Q: The target is a Tox-ART-HYD1 domain-containing protein from Streptosporangiaceae: MDVTSDPQSGNPGNKYLSSAPRDDYQVFWHYTRFTSMMSILRGLRLYPSLRKRNGRDARYGDGQYVSDIKPGAMSDAQLSYWLVRAPEASGRFTHYVGINVAELEIIQGREHVFVIPGREALDLTGRVVSWGANDDPIPPGGVAPRFS

The starting minibinder is: MVEELKAQSEQLLEQVERYFPVRGPFDPDKEVVEDILGMTLEEAKEYLEFFAAIVRQNINLKVSDRTRQMYLRVAEAFLELADEKEEEERRRR

Computed backbone of the complex, before any changes:
């Protein structure tokens, strides 16, 4: 049984289109494919989805797209359905990076889909809580490995 | 640089085969292989160093069958890339 560390339950009122700052600890998950996950972990940067480049991937504006669906809670196909309304796109959502978004502005676009607004890369230094394949056990710690 | 990439890829593959043996047959994700085979030598060296550190961190942890298969496929792809770069160098001489 996964013990919740989800501070989102303390945010009363309208769950959509909120721009209020979050608590000082709140984890959301960026679902992606393996090579993208590795690039994110290596660089500790998450690039935004931009409407000019691909409006389908930036339906709720420019920014980093994340979800409140916990790793392991849904299959790849279920993730694809909820995140892009297309179960056949499940190959896009096999891996995840868990991100502490404390003090970041977050806007909810729809159920399970959130955006950190912006046009620049998000610095993930000190923010990575977990990462892995959707069906891996969640590893302890949330910091990318150090090499040097 | 090619010699170093090949040696590191060989060491990584041995480590992956030892600590993350694949359980049963499957058809690995060809897109991951294509992504790696498209790398420059510098990109590959940086990715390989980071990936090797990830593999090393997970040696004593449980991982999914998907992850075991991905580790093997990635390690094989880097060795294949190293072989291709080595052959390219040989042709230029």
């Amino acid at each position: 049984m996964d013990v919740t560390s989800d501070p989102q339950s303390g945010n009363p009122g309208n769950k959509y289109l909120s721009s209020a700052p979050r608590d000082d600890y709140q984890v959301f998950w960026h679902y992606t494919r393996f090579t993208s996950m590795m690039s994110i972990l290596r660089g500790l940067r998450l690039y935004p989805s931009l409407r000019k480049r691909n409006g389908r991937d930036a339906r709720y504006g420019d920014g980093q797209y994340v979800s409140d669906i916990k790793p392991g809670a849904m299959s790849d196909a279920q993730l694809s359905y909820w995140l892009v309304r297309a179960p056949e796109a499940s190959g896009r959502f096999t891996h995840y990076v868990g991100i502490n978004v404390a003090e970041l502005e977050i806007i909810q676009g729809r159920e399970h889909v959130f955006v950190i607004p912006g046009r620049e890369a998000l610095d993930l230094t000190g923010r990575v809580v977990s990462w892995g394949a959707n069906d891996d056990p969640i590893p302890p710690g949330g910091v990318a490995p150090r090499f040097s | 640089m090619v010699e170093e990439l090949k040696a590191q890829s060989e060491q990584l593959l041995e480590q992956v085969e030892r600590y993350f043996p694949v359980r049963g047959p499957f058809d690995p994700d060809k897109e991951v292989v294509e992504d790696i085979l498209g790398m420059t030598l510098e990109e590959a060296k940086e990715y390989l160093e980071f990936f090797a550190a990830i593999v090393r961190q997970n040696i004593n942890l449980k991982v999914s069958d998907r992850t075991r298969q991905m580790y093997l496929r990635v390690a094989e792809a880097f060795l294949e890339l190293a072989d291709e770069k080595e052959e390219e160098e040989r042709r230029r001489r």

Where do they meet?

A: At a target helix bearing Phe34, Met38 and Arg42, and nearby strands and loops including Trp131, Asp135, Asp136 and Phe147. All structures and binding changes here are computed, not measured. Below, replaced residues are the binder's, and the partners they touch are the target's.

Q: The first trial makes Phe51 to Tyr, Ile54 to Tyr, Gln57 to Arg and Arg66 to Gln. Phe51 and Ile54 rest against Met38, Gln57 grazes Trp131, and Arg66 pairs with Asp76. How does binding compare with the start?

A: It is predicted to be far worse, with no reliable placement. Crowding near Met38 or losing the salt bridge could be responsible.

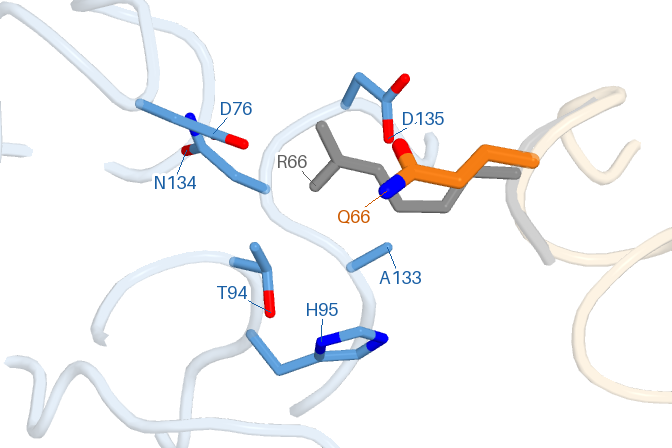
Arg66 to Gln, overlaid on the earlier pose near Asp76 and Asp135, with the old side chain gray, the new orange and target residues blue. Each close-up shows one of several predicted models, with close polar atoms joined by dashes; the text goes by what most predictions agree on, which may be fewer bonds.

Q: Does Glu31 to Leu, where the glutamate brushes Arg33, outperform the running best?

A: No, it is predicted to underperform, and its docking is uncertain. Even a loosely placed negative charge may help beside that arginine.

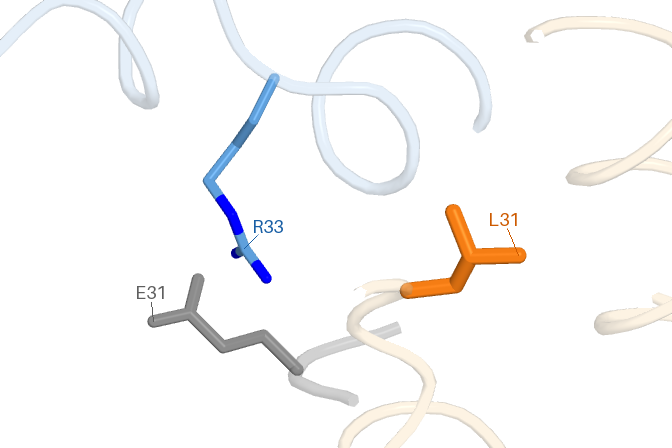
Glu31 to Leu, overlaid on the earlier pose beside Arg33.

Q: Take Phe50 to Leu, Phe51 to Val, Val63 to Arg and Thr67 to Lys. Both rings contact Met38, Val63 skims Asp136, and Thr67 hydrogen-bonds to it. Which way does affinity shift?

A: Sharply downward, in the prediction, without a dependable pose. Shrinking both rings may underfill the hydrophobic contact, though no replacement is isolated.

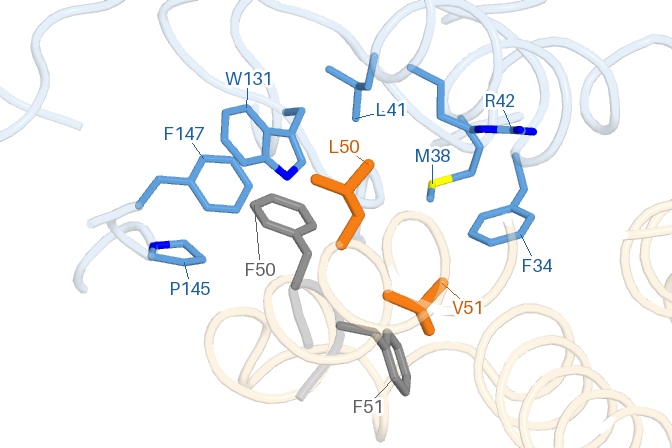
Phe50 to Leu and Phe51 to Val near Phe34, Met38 and Phe147.

Q: Verdict on Lys62 to Pro, in the binder loop that grazes Pro137?

A: Predicted beneficial, making this the running best. The new proline sits against Pro137, and its ring may also stiffen the loop in a useful shape.

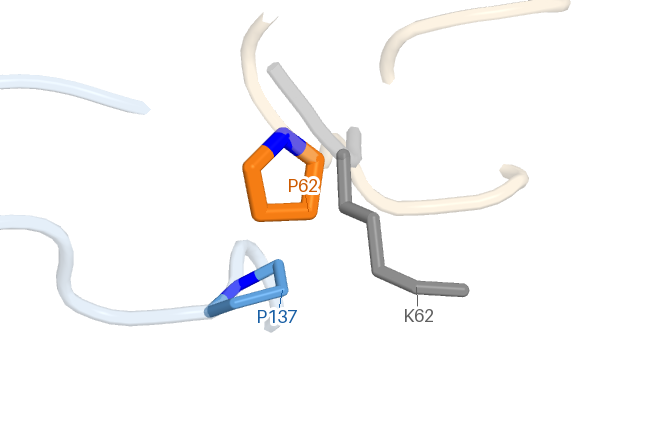
Lys62 to Pro beside Pro137.

Q: Ala53 lies against Pro145. How does Ala53 to Val compare?

A: Predicted binding is comparable, so alanine stays. Valine only brushes Phe147, apparently adding little useful contact.

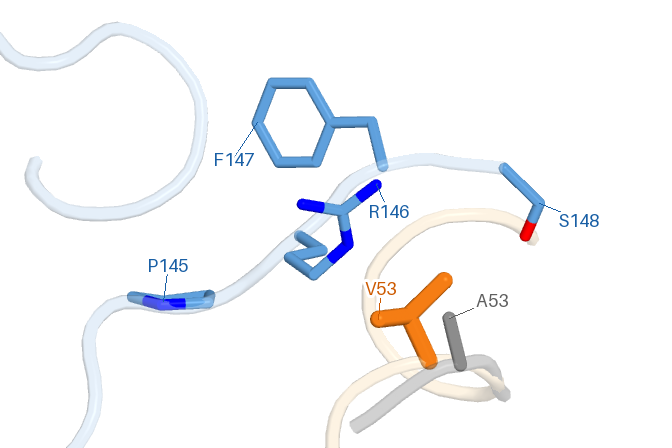
Ala53 to Val near Pro145 and Phe147.

Q: Next come Ile54 to Arg, Gln57 to Trp, Thr67 to Trp and Val74 to Tyr. Ile54 contacts Met38 and Trp131, Gln57 skims Pro145, Thr67 bonds to Asp136, and Val74 meets Phe34. Does this beat the running best?

A: No, it is predicted to fall far short, with no settled pose. Charge in a hydrophobic patch and the added bulk are both plausible causes.

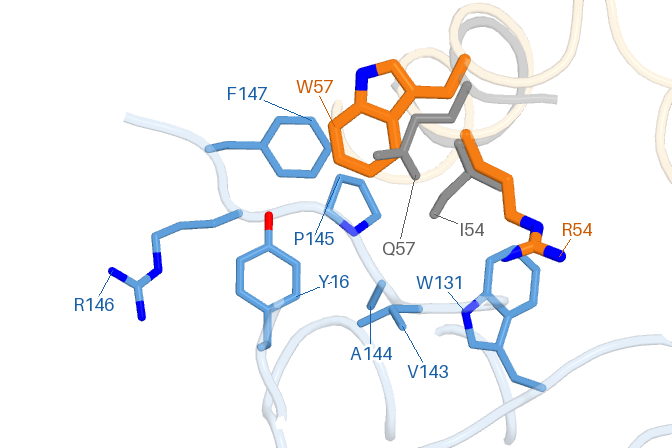
Ile54 to Arg and Gln57 to Trp, overlaid on the earlier pose near Trp131 and Pro145.

Q: Glu46 forms a salt bridge with Arg42. Which way does Glu46 to Ala move affinity?

A: Neither way, by prediction, and glutamate stays. Alanine hardly reaches Arg42, so the bridge seems dispensable, perhaps because water competes for these charges.

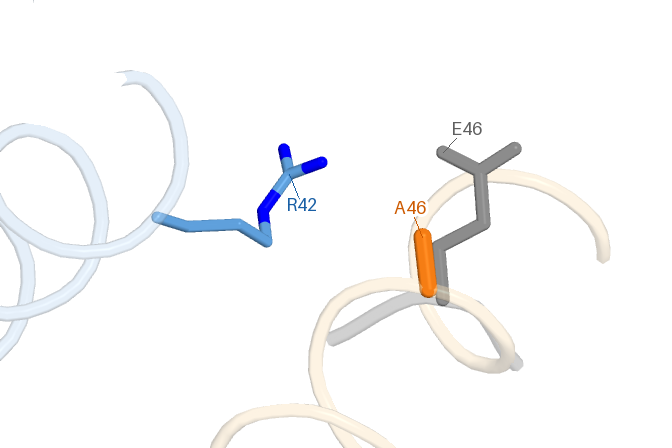
Glu46 to Ala beside Arg42.

Q: Verdict on Glu31 to Asp, Ala53 to Leu, Ser64 to Asn and Arg66 to Gln? The old residues meet, respectively, Arg33, Pro145, Asp135 and Asp136, and Asp76 and Asp135.

A: Predicted strongly detrimental, with no trustworthy pose. Disrupted hydrogen bonds and salt bridges to the aspartates are a possible explanation.

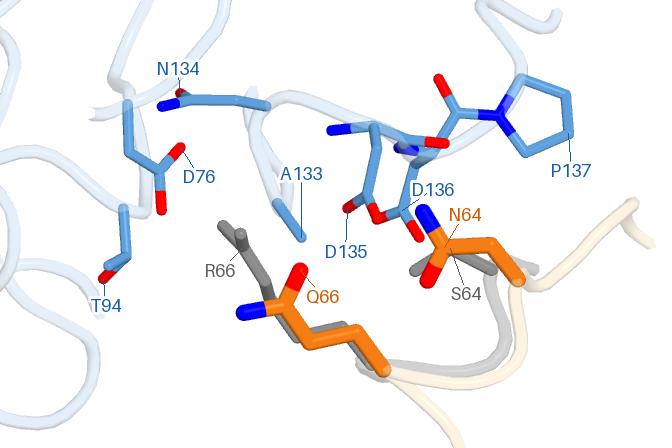
Arg66 to Gln and Ser64 to Asn, overlaid on the earlier pose near Asp76, Asp135 and Asp136.

Q: Val63 lightly touches Asp136 and Pro137. How does Val63 to Leu compare?

A: It is predicted to bind far worse, and cannot be placed reliably. Those faint contacts don't explain so large a drop.

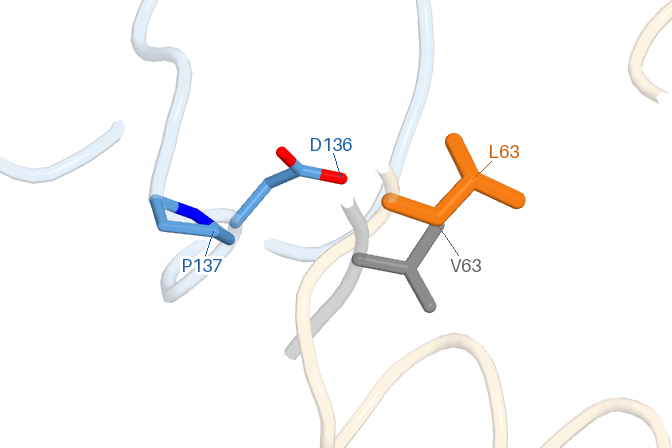
Val63 to Leu near Asp136 and Pro137.

Q: Phe50 nestles among Met38, Leu41, Arg42 and Phe147. Does Phe50 to Tyr outperform the running best?

A: No, predicted binding is far weaker and the pose uncertain. The added hydroxyl probably lacks room or a hydrogen-bond partner in this largely nonpolar pocket.

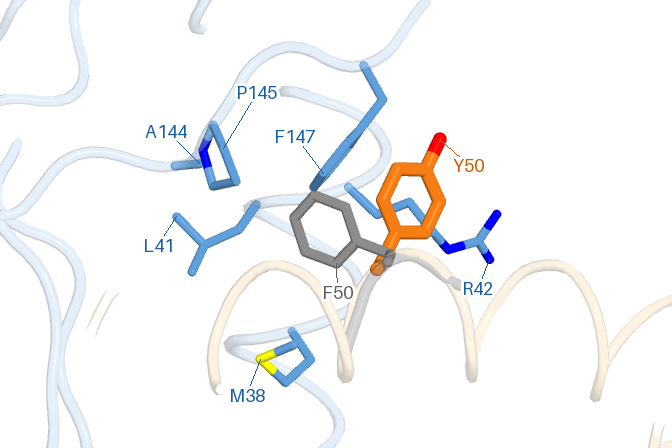
Phe50 to Tyr, overlaid on the earlier pose among Met38, Leu41, Arg42 and Phe147.

Q: Ser64 hydrogen-bonds to Asp135 and Asp136. Where does Ser64 to Arg send affinity?

A: Steeply downward, as modelled, with no clear docking. Despite its complementary charge, arginine is probably too long to reproduce serine's close hydrogen bonds.

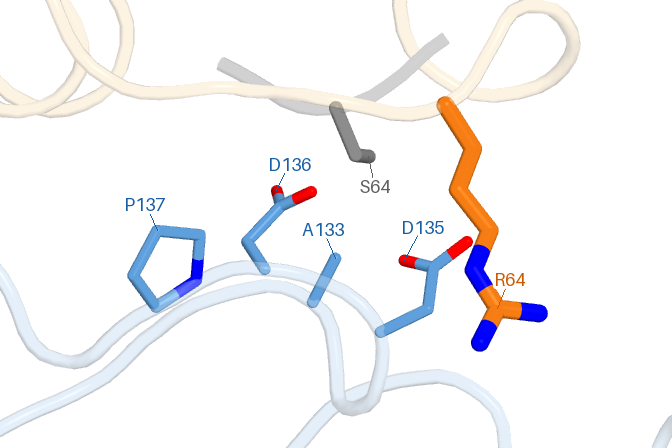
Ser64 to Arg near Asp135 and Asp136.

Q: Verdict on Phe50 to Tyr, Ala53 to Trp, Pro62 to Val and Ser64 to Lys, which alter contacts with Met38, Pro145, Pro137 and Asp136, respectively?

A: Predicted highly detrimental, without a credible pose. Tyr50 was already costly alone and may suffice to explain it.

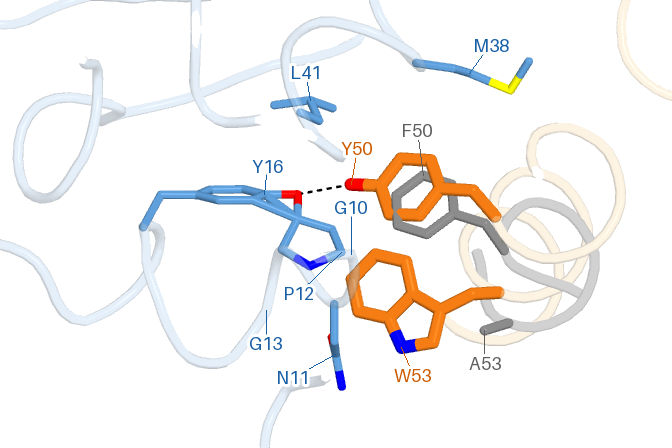
Phe50 to Tyr and Ala53 to Trp near Pro12, Tyr16, Met38 and Leu41.

Q: Consider Glu46 to Pro, Phe50 to Leu, Phe51 to Ile and Gln57 to Gly, along the binder helix facing Arg42, Met38, Phe34 and Pro145. How does binding compare?

A: It is predicted to be much worse, with the placement unresolved. Proline and glycine may destabilize the helix while the smaller hydrophobic residues leave gaps.

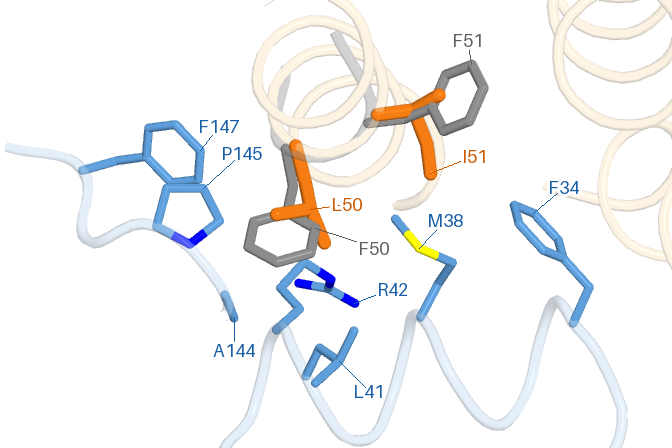
Phe50 to Leu and Phe51 to Ile, overlaid on the earlier pose near Phe34, Met38 and Phe147.

Q: Now Val32 to Tyr, Glu46 to Asp, Tyr47 to Ile and Thr67 to Asp, whose old side chains meet Phe34, Arg42, Met38 and Asp136, respectively. Does this outperform the running best?

A: No, it is predicted to do far worse, and no convincing pose emerges. Repulsion between the new aspartate at 67 and the target's Asp136 is one candidate cause.

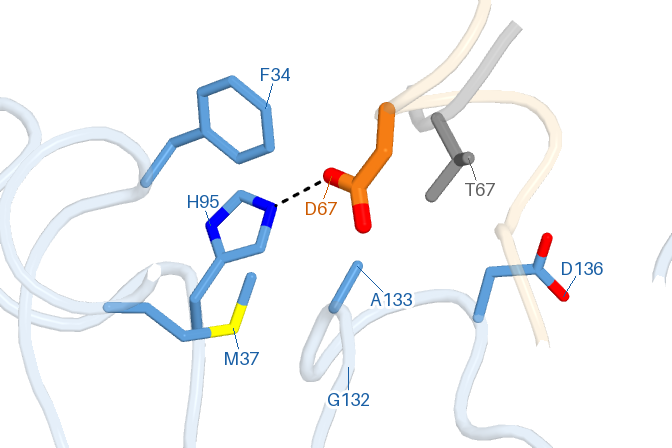
Thr67 to Asp near Phe34, His95 and Asp136.

Q: Take Ala53 to Lys, Gln57 to Ala, Leu61 to Arg and Met70 to Leu. Ala53 contacts Pro145, Gln57 skims it, Leu61 has no lasting partner, and Met70 meets Phe34. Which way does affinity go?

A: Upward, by prediction, and all four carry forward. Ala57 settles against Trp131 and Leu70 keeps the Phe34 contact, while Lys53 and Arg61 find no consistent partner. The binder's Ser64 loses some packing against Asp136. A closer hydrophobic fit may help, but credit cannot be divided.

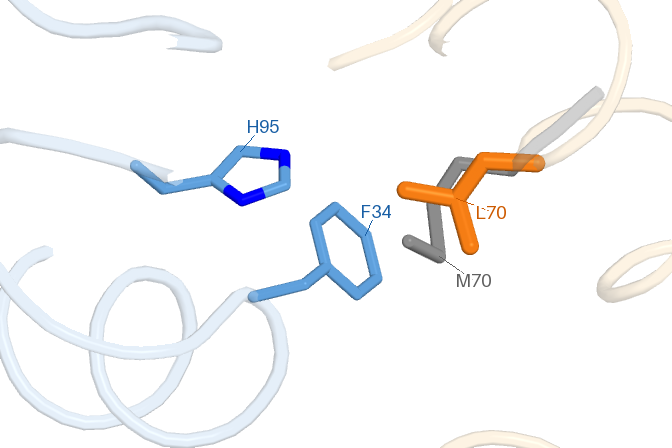
Met70 to Leu near Phe34 and His95.

Q: Verdict on Val63 to Leu in this background, where valine still grazes Asp136 and Pro137?

A: Predicted beneficial, so it joins the running best. Leu63 rests against Asp136. The binder's Tyr47, Lys53 and Ile54 gain packing with Ser39, Phe147 and Phe34, respectively, while its Pro62 loses packing with Pro137, and its Ser64 and Arg66 with Asp135. This replacement was very costly earlier, so its value seems to depend on the surrounding residues, perhaps through how the loop sits.

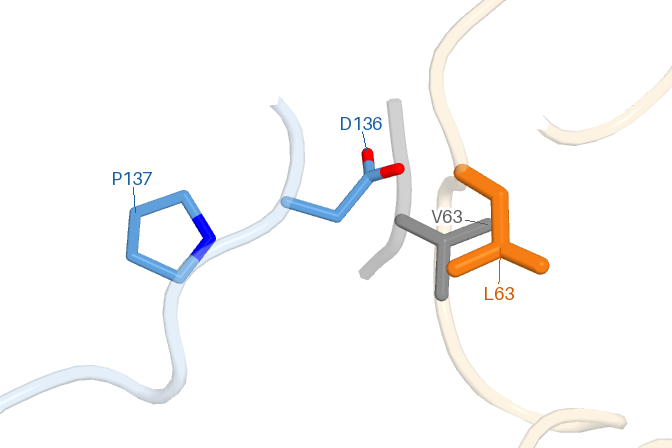
Val63 to Leu beside Asp136 and Pro137.

Q: Next are Phe50 to Leu, Arg61 to Asn, Leu63 to Phe and Val74 to Thr. Phe50 fills its pocket, Arg61 now hydrogen-bonds to the backbone of Asp136, Leu63 leans on that residue, and Val74 meets Phe34. How does binding compare?

A: It is predicted to be worse. Phe63 and Thr74 keep their partners, but Leu50 misses Leu41 and Asn61 drops the hydrogen bond. The binder's Val32 and Ile54 also leave Phe34, although its Tyr47 gains a bond to Arg42. The losses presumably outweigh that gain.

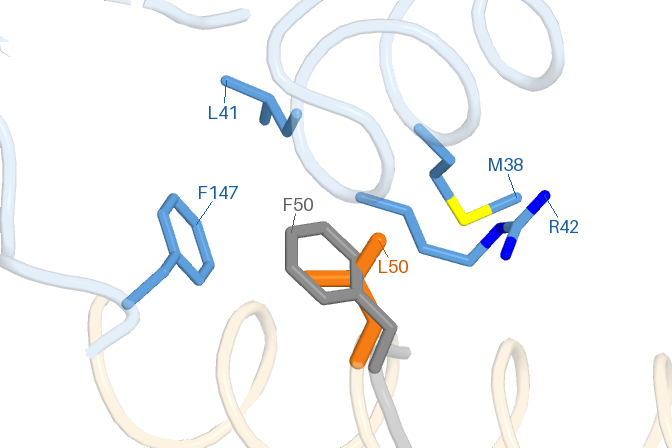
Phe50 to Leu among Met38, Leu41, Arg42 and Phe147.

Q: Does Arg61 to Asn alone, at that link to Asp136's backbone, outperform the running best?

A: No, it is predicted to underperform badly. Asn61 merely brushes Pro139, and the binder's Leu63 leaves Asp136 while its Thr67 moves against it. Arginine's reach probably helps anchor the loop. The contacts don't explain why the previous combination suffers less.

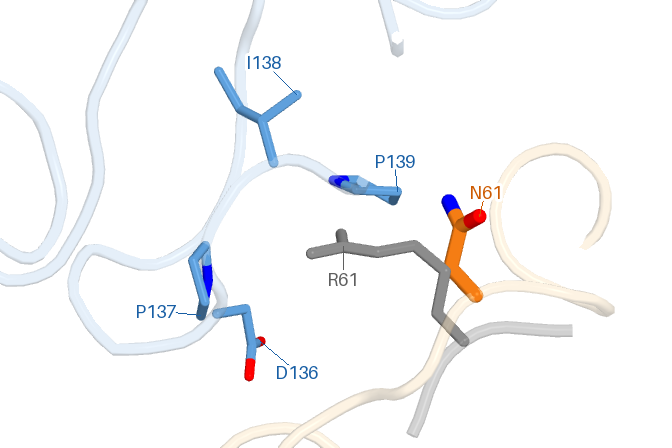
Arg61 to Asn near Asp136 and Pro139.

Q: Which design is best overall?

A: The one carrying Ala53 to Lys, Gln57 to Ala, Leu61 to Arg, Lys62 to Pro, Val63 to Leu and Met70 to Leu. It is predicted to bind far better than the start, with a confidently modelled interface.

Its sequence is: MVEELKAQSEQLLEQVERYFPVRGPFDPDKEVVEDILGMTLEEAKEYLEFFAKIVRANINRPLSDRTRQLYLRVAEAFLELADEKEEEERRRR

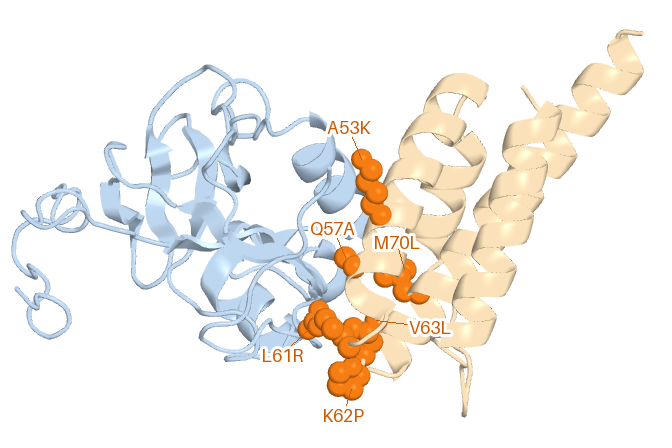
The final complex, with the target pale blue, the binder pale orange and changed side chains as orange spheres.

Q: What does this target want from a binder?

A: The predictions favor a snug hydrophobic face over the target's Phe34, Met38, Trp131 and Phe147. The binder supplies Phe50, Phe51 and Ile54 at its center, with Val32, Tyr47, Ala57, Leu70, Tyr71 and Val74 around them, though few of these are tested singly.

At the target's aspartates, they favor well-placed polar groups: the binder's Arg61, Ser64 and Thr67 hydrogen-bond to Asp136, and its Arg66 pairs with Asp76 and Asp135. Proline suits binder position 62, while leucine suits 63 only in the later background. Near the target's Arg33, the binder's Asp35 forms a salt bridge and its Glu31 appears worth keeping, whereas its Glu46 seems optional.

The predictions argue against tyrosine at binder position 50, arginine at 64, asparagine at 61 and leucine at 31. Less certainly, since these changes come in groups, they discourage shrinking both central rings or putting charge or bulk at position 54.